# Nanobody swaps against a DUF3343 domain-containing protein

The target was a bacterial DUF3343 domain-containing protein.

Target sequence: MSGSPYAVVLVPSTSHAIRGERALNMAGITSKLIPVPRTISSECGVCLRIAHHDREAVKKALNEARVPIHRIVDV

Starting nanobody, numbered sequentially along the chain: QVQLQESGGGLVQPGGSLRLSCAASGSILSTDYVGWYRQAPGKQREPVAISASESSSIYAEPVKGRFTISRDNAQNKVYLQMNSLKPEDTAVYYCWLFRSATDGESWGQGTQVTVSS

Computed backbone of the complex, before any changes:
């Protein structure tokens, strides 16, 4: 049953995920680098876990930081 | 590994200005993140400013409107212009560069900024 307060931000590479984490930290937005959940992709990769309610602030911050977003998925 | 050296720190009165410089030992690539962090006594290092590209910069909320980061990739320099300085800006300021997950990040040795009457 869903009850997770989180979403994950999928990005093109591990380097983009690290840049994203640094940019969100600068913006005062809590995030964590985690492996992409297997339910979302079978490929190895790293993504940013964020609070679901920060979705719009995260989009703005990552755009300003030049970090492209593939998609944001509720988990 | 790129080496970073900061300069320009010092003692300044509240309301004053300082300009920090950071010299890189190698090329700063247009895709590098470069930036400034600071650490006050007894506190964890905290972000101040990041230049994400030649035309895009991001700032921590406490310094927005007062500090300006710039980069000169041709001269391998990064700058932090600090205006309207406050006592709470007192810290060691560190230059920082992030290239990629593989190449990692680099830190300078730090330069002391003290804002005091």
């Amino acid at each position: 049953m869903s009850g997770s307060p989180y979403a994950v931000v999928l990005v093109p590479s591990t380097s983009h995920a690290i840049r994203g984490e640094r940019a969100l930290n600068m913006a005062g937005i809590t995030s964590k680098l985690i492996p992409v959940p297997r339910t979302i992709s079978s490929e190895c990769g790293v993504c940013l876990r964020i609070a679901h309610h920060d979705r719009e602030a995260v989009k703005k911050a990552l755009n300003e930081a030049r970090v492209p977003i593939h998609r944001i998925v509720d988990v | 590994q790129v080496q970073l050296q900061e300069s320009g720190g010092g003692l300044v009165q509240p309301g004053g200005s300082l300009r920090l410089s950071c010299a890189a030992s190698g090329s700063i690539l247009s895709t590098d993140y470069v930036g400034w962090y600071r650490q006050a006594p007894g506190k964890q290092r905290e972000p101040v400013a990041i230049s994400a590209s030649e035309s895009s910069s991001i700032y921590a909320e406490p310094v927005k409107g007062r500090f300006t980061i710039s980069r000169d990739n041709a001269q391998n320099k990064v700058y932090l212009q600090m205006n309207s300085l406050k006592p709470e800006d007192t810290a060691v300021y560190y230059c920082w560069l992030f290239r990629s997950a593989t190449d990692g990040e680099s830190w300078g040795q730090g330069t002391q900024v003290t804002v005091s009457s």

All structures here, and every gain, loss or tie in binding, were computed rather than measured.

## S100Y

S100Y was predicted to weaken binding greatly. The binder's S100, in CDR3, had only grazed target S15, and with tyrosine there the mutant had no reliable pose. The large ring may have lacked room beside the target helix.

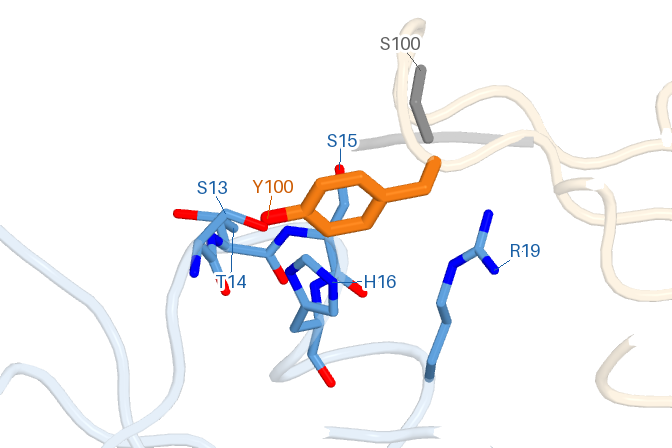
S100Y laid onto the earlier pose near target S15 and R19, with the old side chain gray, the new one orange and target residues blue. Each close-up shows one of several predicted models, with close polar atoms joined by dashes; the text follows the consensus of the predictions, so the two can differ.

## I50T/S100D

Predicted binding after I50T/S100D was far worse than that of the best design so far, still the starting nanobody. I50 in CDR2 had rested against target M26, a hydrophobic partner less suited to small, polar threonine. No dependable pose emerged, and the new charge at binder position 100 could equally have been responsible.

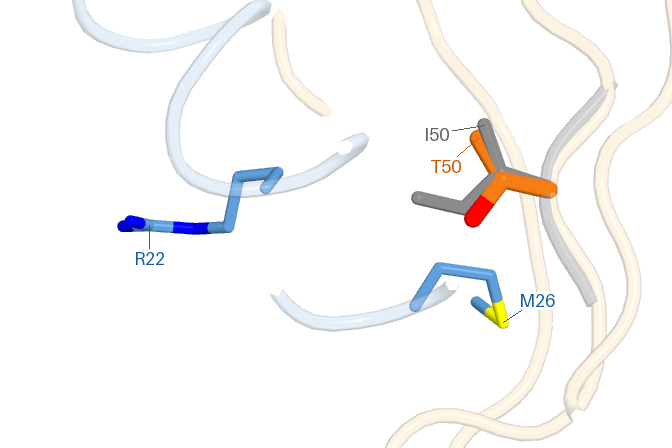
I50T overlaid on the earlier pose, with target R22 and M26.

## S56K/R99E

The computed verdict on S56K/R99E was reduced binding. S56 in CDR2 had hydrogen-bonded to the backbone of target E64 and leaned on R66, while the backbone of R99 in CDR3 had bonded to target R19. The nanobody adopted a different pose in which neither new residue held a steady contact, leaving the two swaps' effects inseparable.

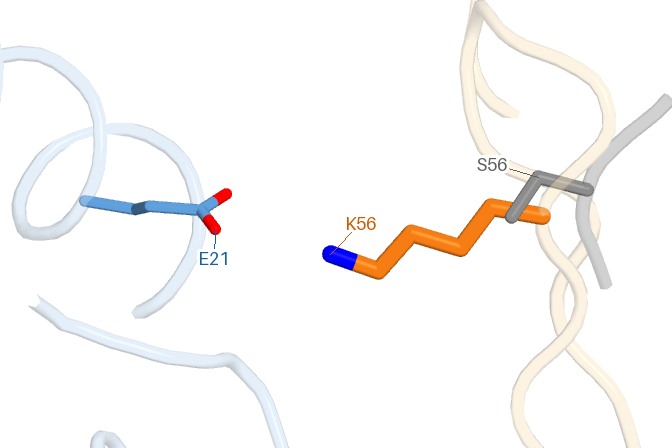
S56K near target E21, with the old binder laid onto the new pose.

## F98I

Against the best design so far, F98I likely lost on binding by a wide margin. F98 in CDR3 had lain against target I18 and R19, and the mutant could not be placed with confidence. Isoleucine is also hydrophobic, but it probably could not replace the reach and flat face of the ring.

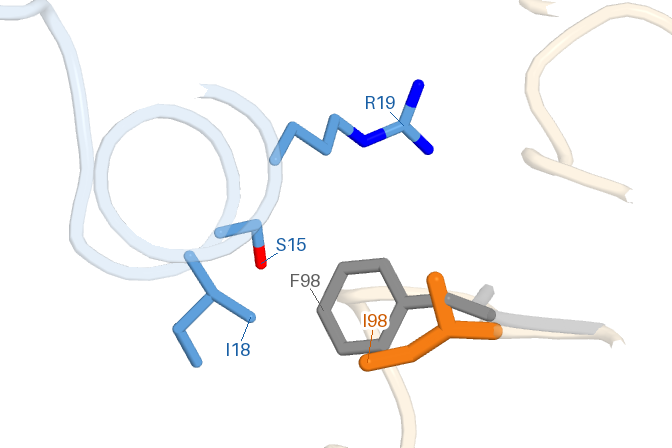
F98I on the earlier pose, beside target S15, I18 and R19.

## Y33F/F98Y

Y33F/F98Y was predicted to weaken binding. Y33 in CDR1 had packed against target R19 and hydrogen-bonded to the backbone of A65. Phenylalanine touched both but, lacking the hydroxyl, lost the bond. The binder's Y98 kept the contacts with target I18 and R19. The missing bond was a plausible cause, although the added hydroxyl at position 98 may also have cost something.

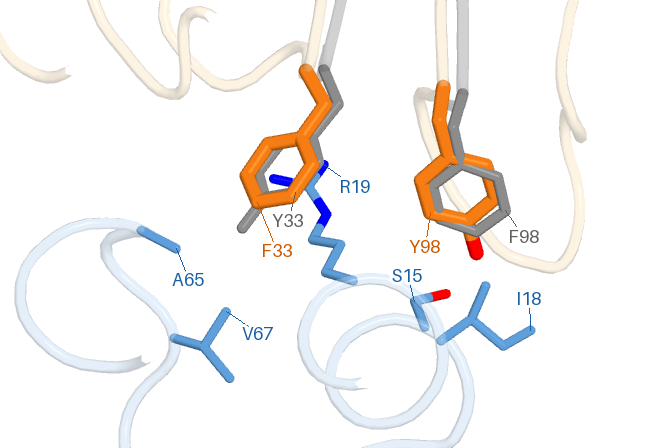
Y33F/F98Y with target S15, I18, R19, A65 and V67.

## T31G/S55D

Modelled binding after T31G/S55D fell far below that of the best design so far. T31 in CDR1 had bonded through its backbone to target R19, and S55 in CDR2 had hydrogen-bonded to target R66. Glycine retains a backbone and aspartate can pair with arginine, yet no credible pose was found. The old contacts did not explain why.

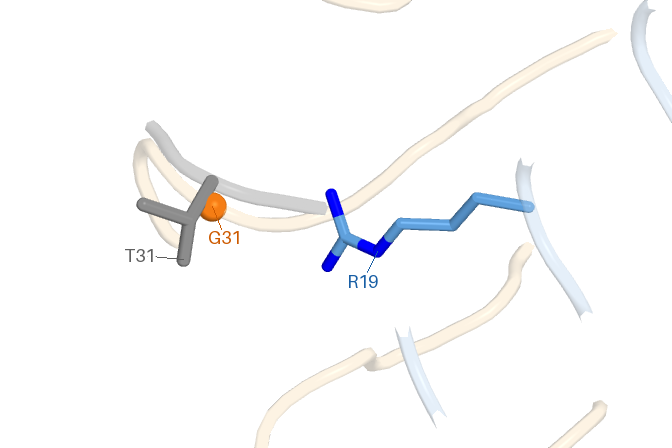
T31G superimposed on the earlier pose next to target R19.

## A52L/S53D

For A52L/S53D, the computed verdict was sharply reduced binding. In CDR2, A52 had sat against target A65, while S53 had only brushed target R66. The mutant had no trustworthy pose. Two alanines in contact leave little space, so leucine may have crowded the site, though the aspartate could also have been at fault.

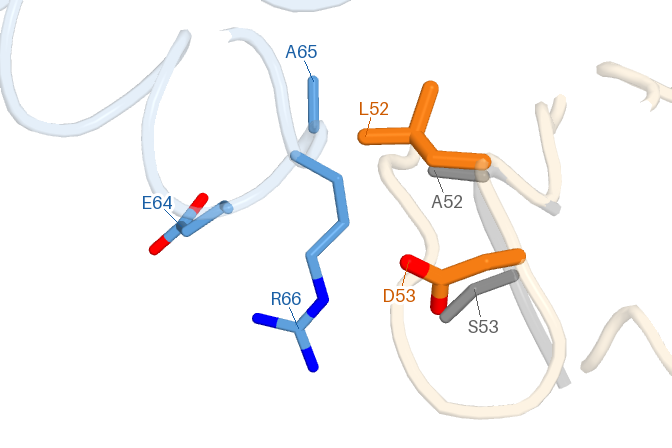
A52L/S53D laid onto the earlier pose, with target E64, A65 and R66.

## S56I

S56I likely tied on binding with the best design so far and was not kept. Isoleucine still rested on target R66 but gave up serine's hydrogen bond to the E64 backbone. Elsewhere, binder F98 gained contact with target S15, and binder A52 lost contact with target A65. The hydrogen bond therefore appeared dispensable, at least when a nonpolar side chain took its place.

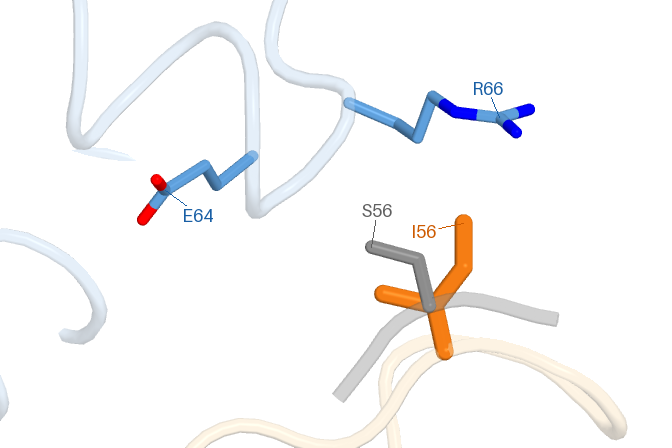
S56I beside target E64 and R66.

## D32V

In the computational screen, D32V was predicted to weaken binding severely. D32 in CDR1 had made only marginal contact with target R19, yet valine left the complex without a convincing pose. The aspartate may have attracted that arginine from a distance or helped shape its own loop.

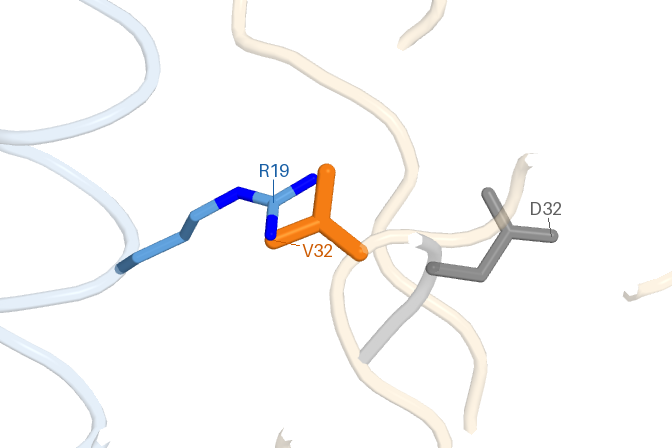
D32V overlaid on the earlier pose near target R19.

## S55D/A101M

Binding after S55D/A101M was expected to be much worse than that of the best design so far. A101 in CDR3 had nestled against target T14, with a backbone hydrogen bond to S15, and binder S55 had bonded to target R66. No reliable pose remained. Methionine may have been too long, but S55D had now appeared in two such mutants and was also suspect.

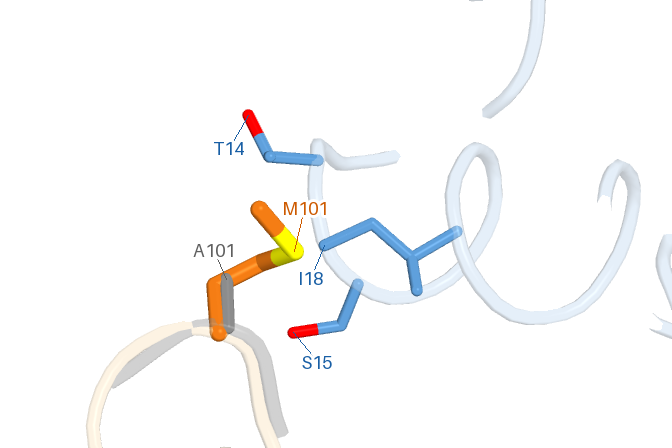
A101M on the earlier pose, with target T14, S15 and I18.

## Y59H

The computed verdict on Y59H was improved binding, and this mutant became the best design so far. At this CDR2 position, tyrosine and histidine alike only skimmed target M26, so the contacts did not explain the gain. The smaller ring may have helped indirectly, perhaps through the positioning of neighboring binder I58, which lay against the target.

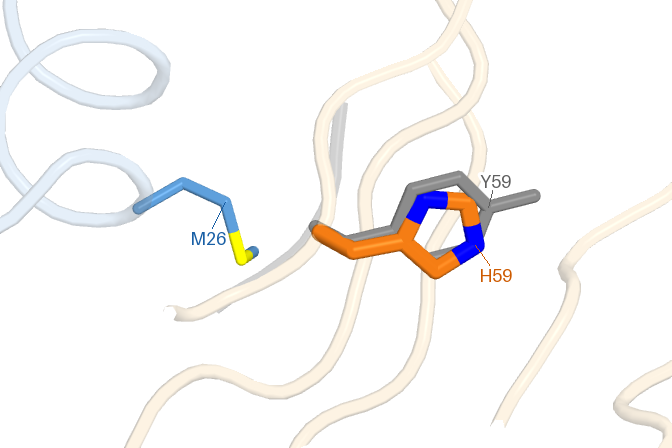
Y59H with target M26.

## F98M

Added to the Y59H design, F98M likely lost heavily on binding. The binder's ring against target I18 and R19 was removed, and no confident placement was found. Flexible methionine had now fared like branched isoleucine, whereas tyrosine had preserved the contacts. This suggested that the site needed an aromatic ring, and that hydrophobicity alone was insufficient.

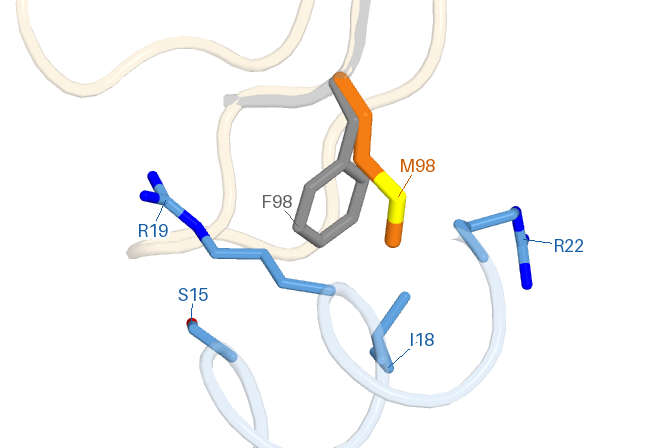
F98M superimposed on the earlier pose, among target S15, I18, R19 and R22.

## S56D

S56D was predicted to weaken binding greatly. The binder's serine had bonded to the backbone of target E64 and touched R66, while the aspartate mutant had no dependable pose. Since isoleucine had been tolerated, losing serine seemed an inadequate explanation. A negative charge near E64 and its backbone carbonyl was the likelier problem, despite the nearby arginine.

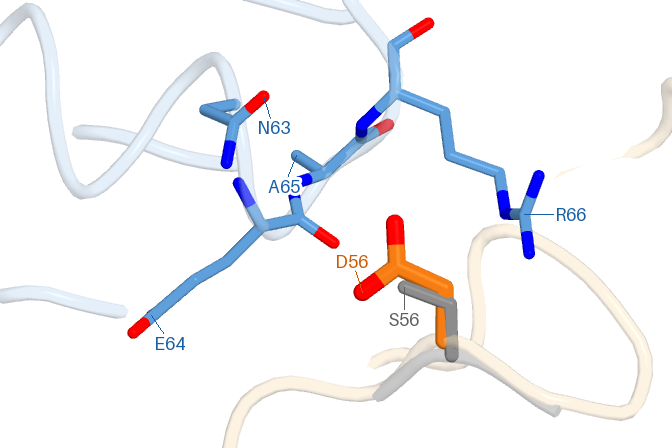
S56D laid onto the earlier pose, with target N63, E64, A65 and R66.

## I50M/S55G

Predicted binding after I50M/S55G was better than that of the best design so far, and both swaps were carried forward alongside Y59H. In the Y59H design, binder I50 had touched target R22 and M26, whereas methionine lay against A23 and M26. G55 lost serine's hydrogen bond to target R66 and made no steady contact. Binder I58 traded target A23 for E64, and binder A101 added packing against target S15.

Unbranched methionine may have fitted the hydrophobic helix face better, or glycine may have relaxed the CDR2 turn. Neither swap was tested alone, so neither could be credited.

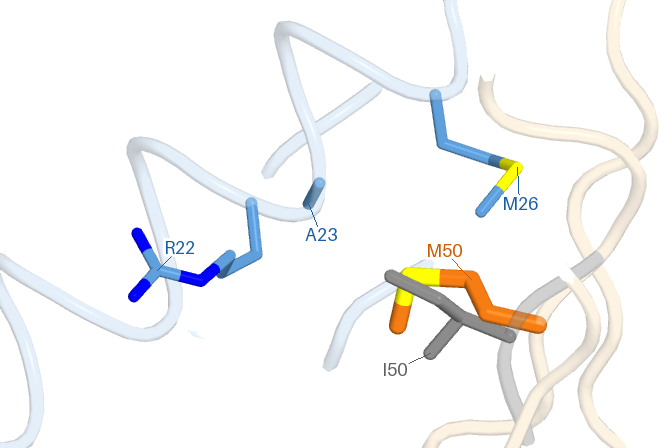
I50M with target R22, A23 and M26.

## M50F/W96Y

The computed verdict on M50F/W96Y was greatly reduced binding. Binder M50 had covered target A23 and M26, and W96 in CDR3 had pressed against target R22. The mutant lacked a credible pose. Rigid phenylalanine may have crowded the helix, tyrosine may have offered the arginine less surface than tryptophan did, or both.

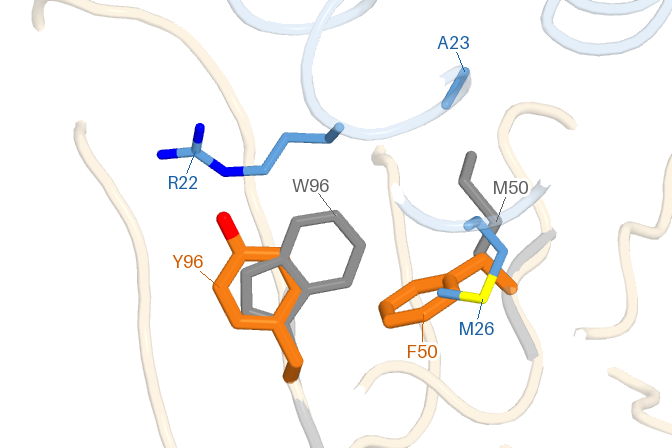
M50F/W96Y overlaid on the earlier pose, beside target R22, A23 and M26.

## H59W

Against the best design so far, H59W likely lost on binding by a large margin. Tryptophan, like the binder's histidine before it, scarcely reached target M26, so direct contacts again offered no explanation. Predicted binding had worsened with ring size, from histidine to tyrosine to tryptophan, hinting at an effect of bulk within the nanobody.

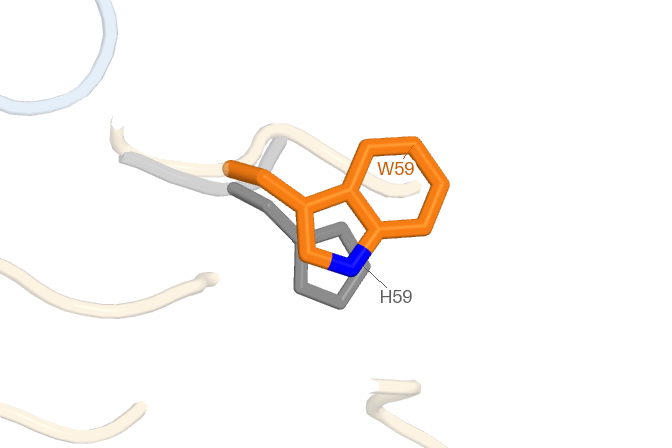
H59W, with no target residue close enough to be drawn.

## The final design

The best design overall was I50M/S55G/Y59H. It was predicted to bind far better than the starting nanobody, with a confidently modelled interface.

Final sequence: QVQLQESGGGLVQPGGSLRLSCAASGSILSTDYVGWYRQAPGKQREPVAMSASEGSSIHAEPVKGRFTISRDNAQNKVYLQMNSLKPEDTAVYYCWLFRSATDGESWGQGTQVTVSS

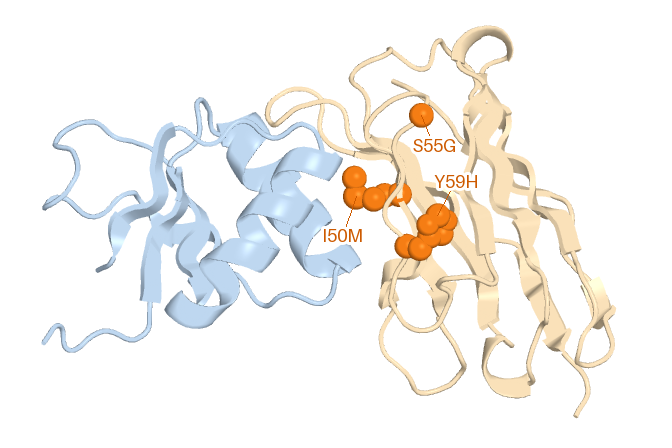
The whole final complex, with the target pale blue, the binder pale orange and side chains that differ from the start as orange spheres.

## What this target wants from a binder

The predictions favored aromatic cover for the target helix carrying I18, R19 and R22. Binder F98 lay against I18 and R19, and had the clearest need for a ring. Binder Y33 packed against R19 and bonded to the A65 backbone, while W96 and a salt bridge from E105 engaged R22. Target R19 also bonded to the backbones of binder T31 and R99, and the small binder A101 fitted against T14 and S15.

Around target M26, the favored design offered hydrophobic side chains: M50, I58 and framework residues Y37 and P47. Near target E64, A65 and R66 it used small, uncharged ones, with A52 packing and S53 and S56 forming hydrogen bonds. Binder position 56 also accepted isoleucine, and position 55 could be glycine, at least alongside M50. At the edge of the interface, histidine was preferred at binder position 59.

The single swaps to avoid, by these predictions, were F98I, F98M, D32V, S56D, S100Y and H59W. Several of these altered residues that hardly touched the target, so a light contact did not mean a position was free to change. The target's exposed arginines did not make added acids useful either: every mutant that introduced one was predicted to bind worse, although only S56D tested this in isolation.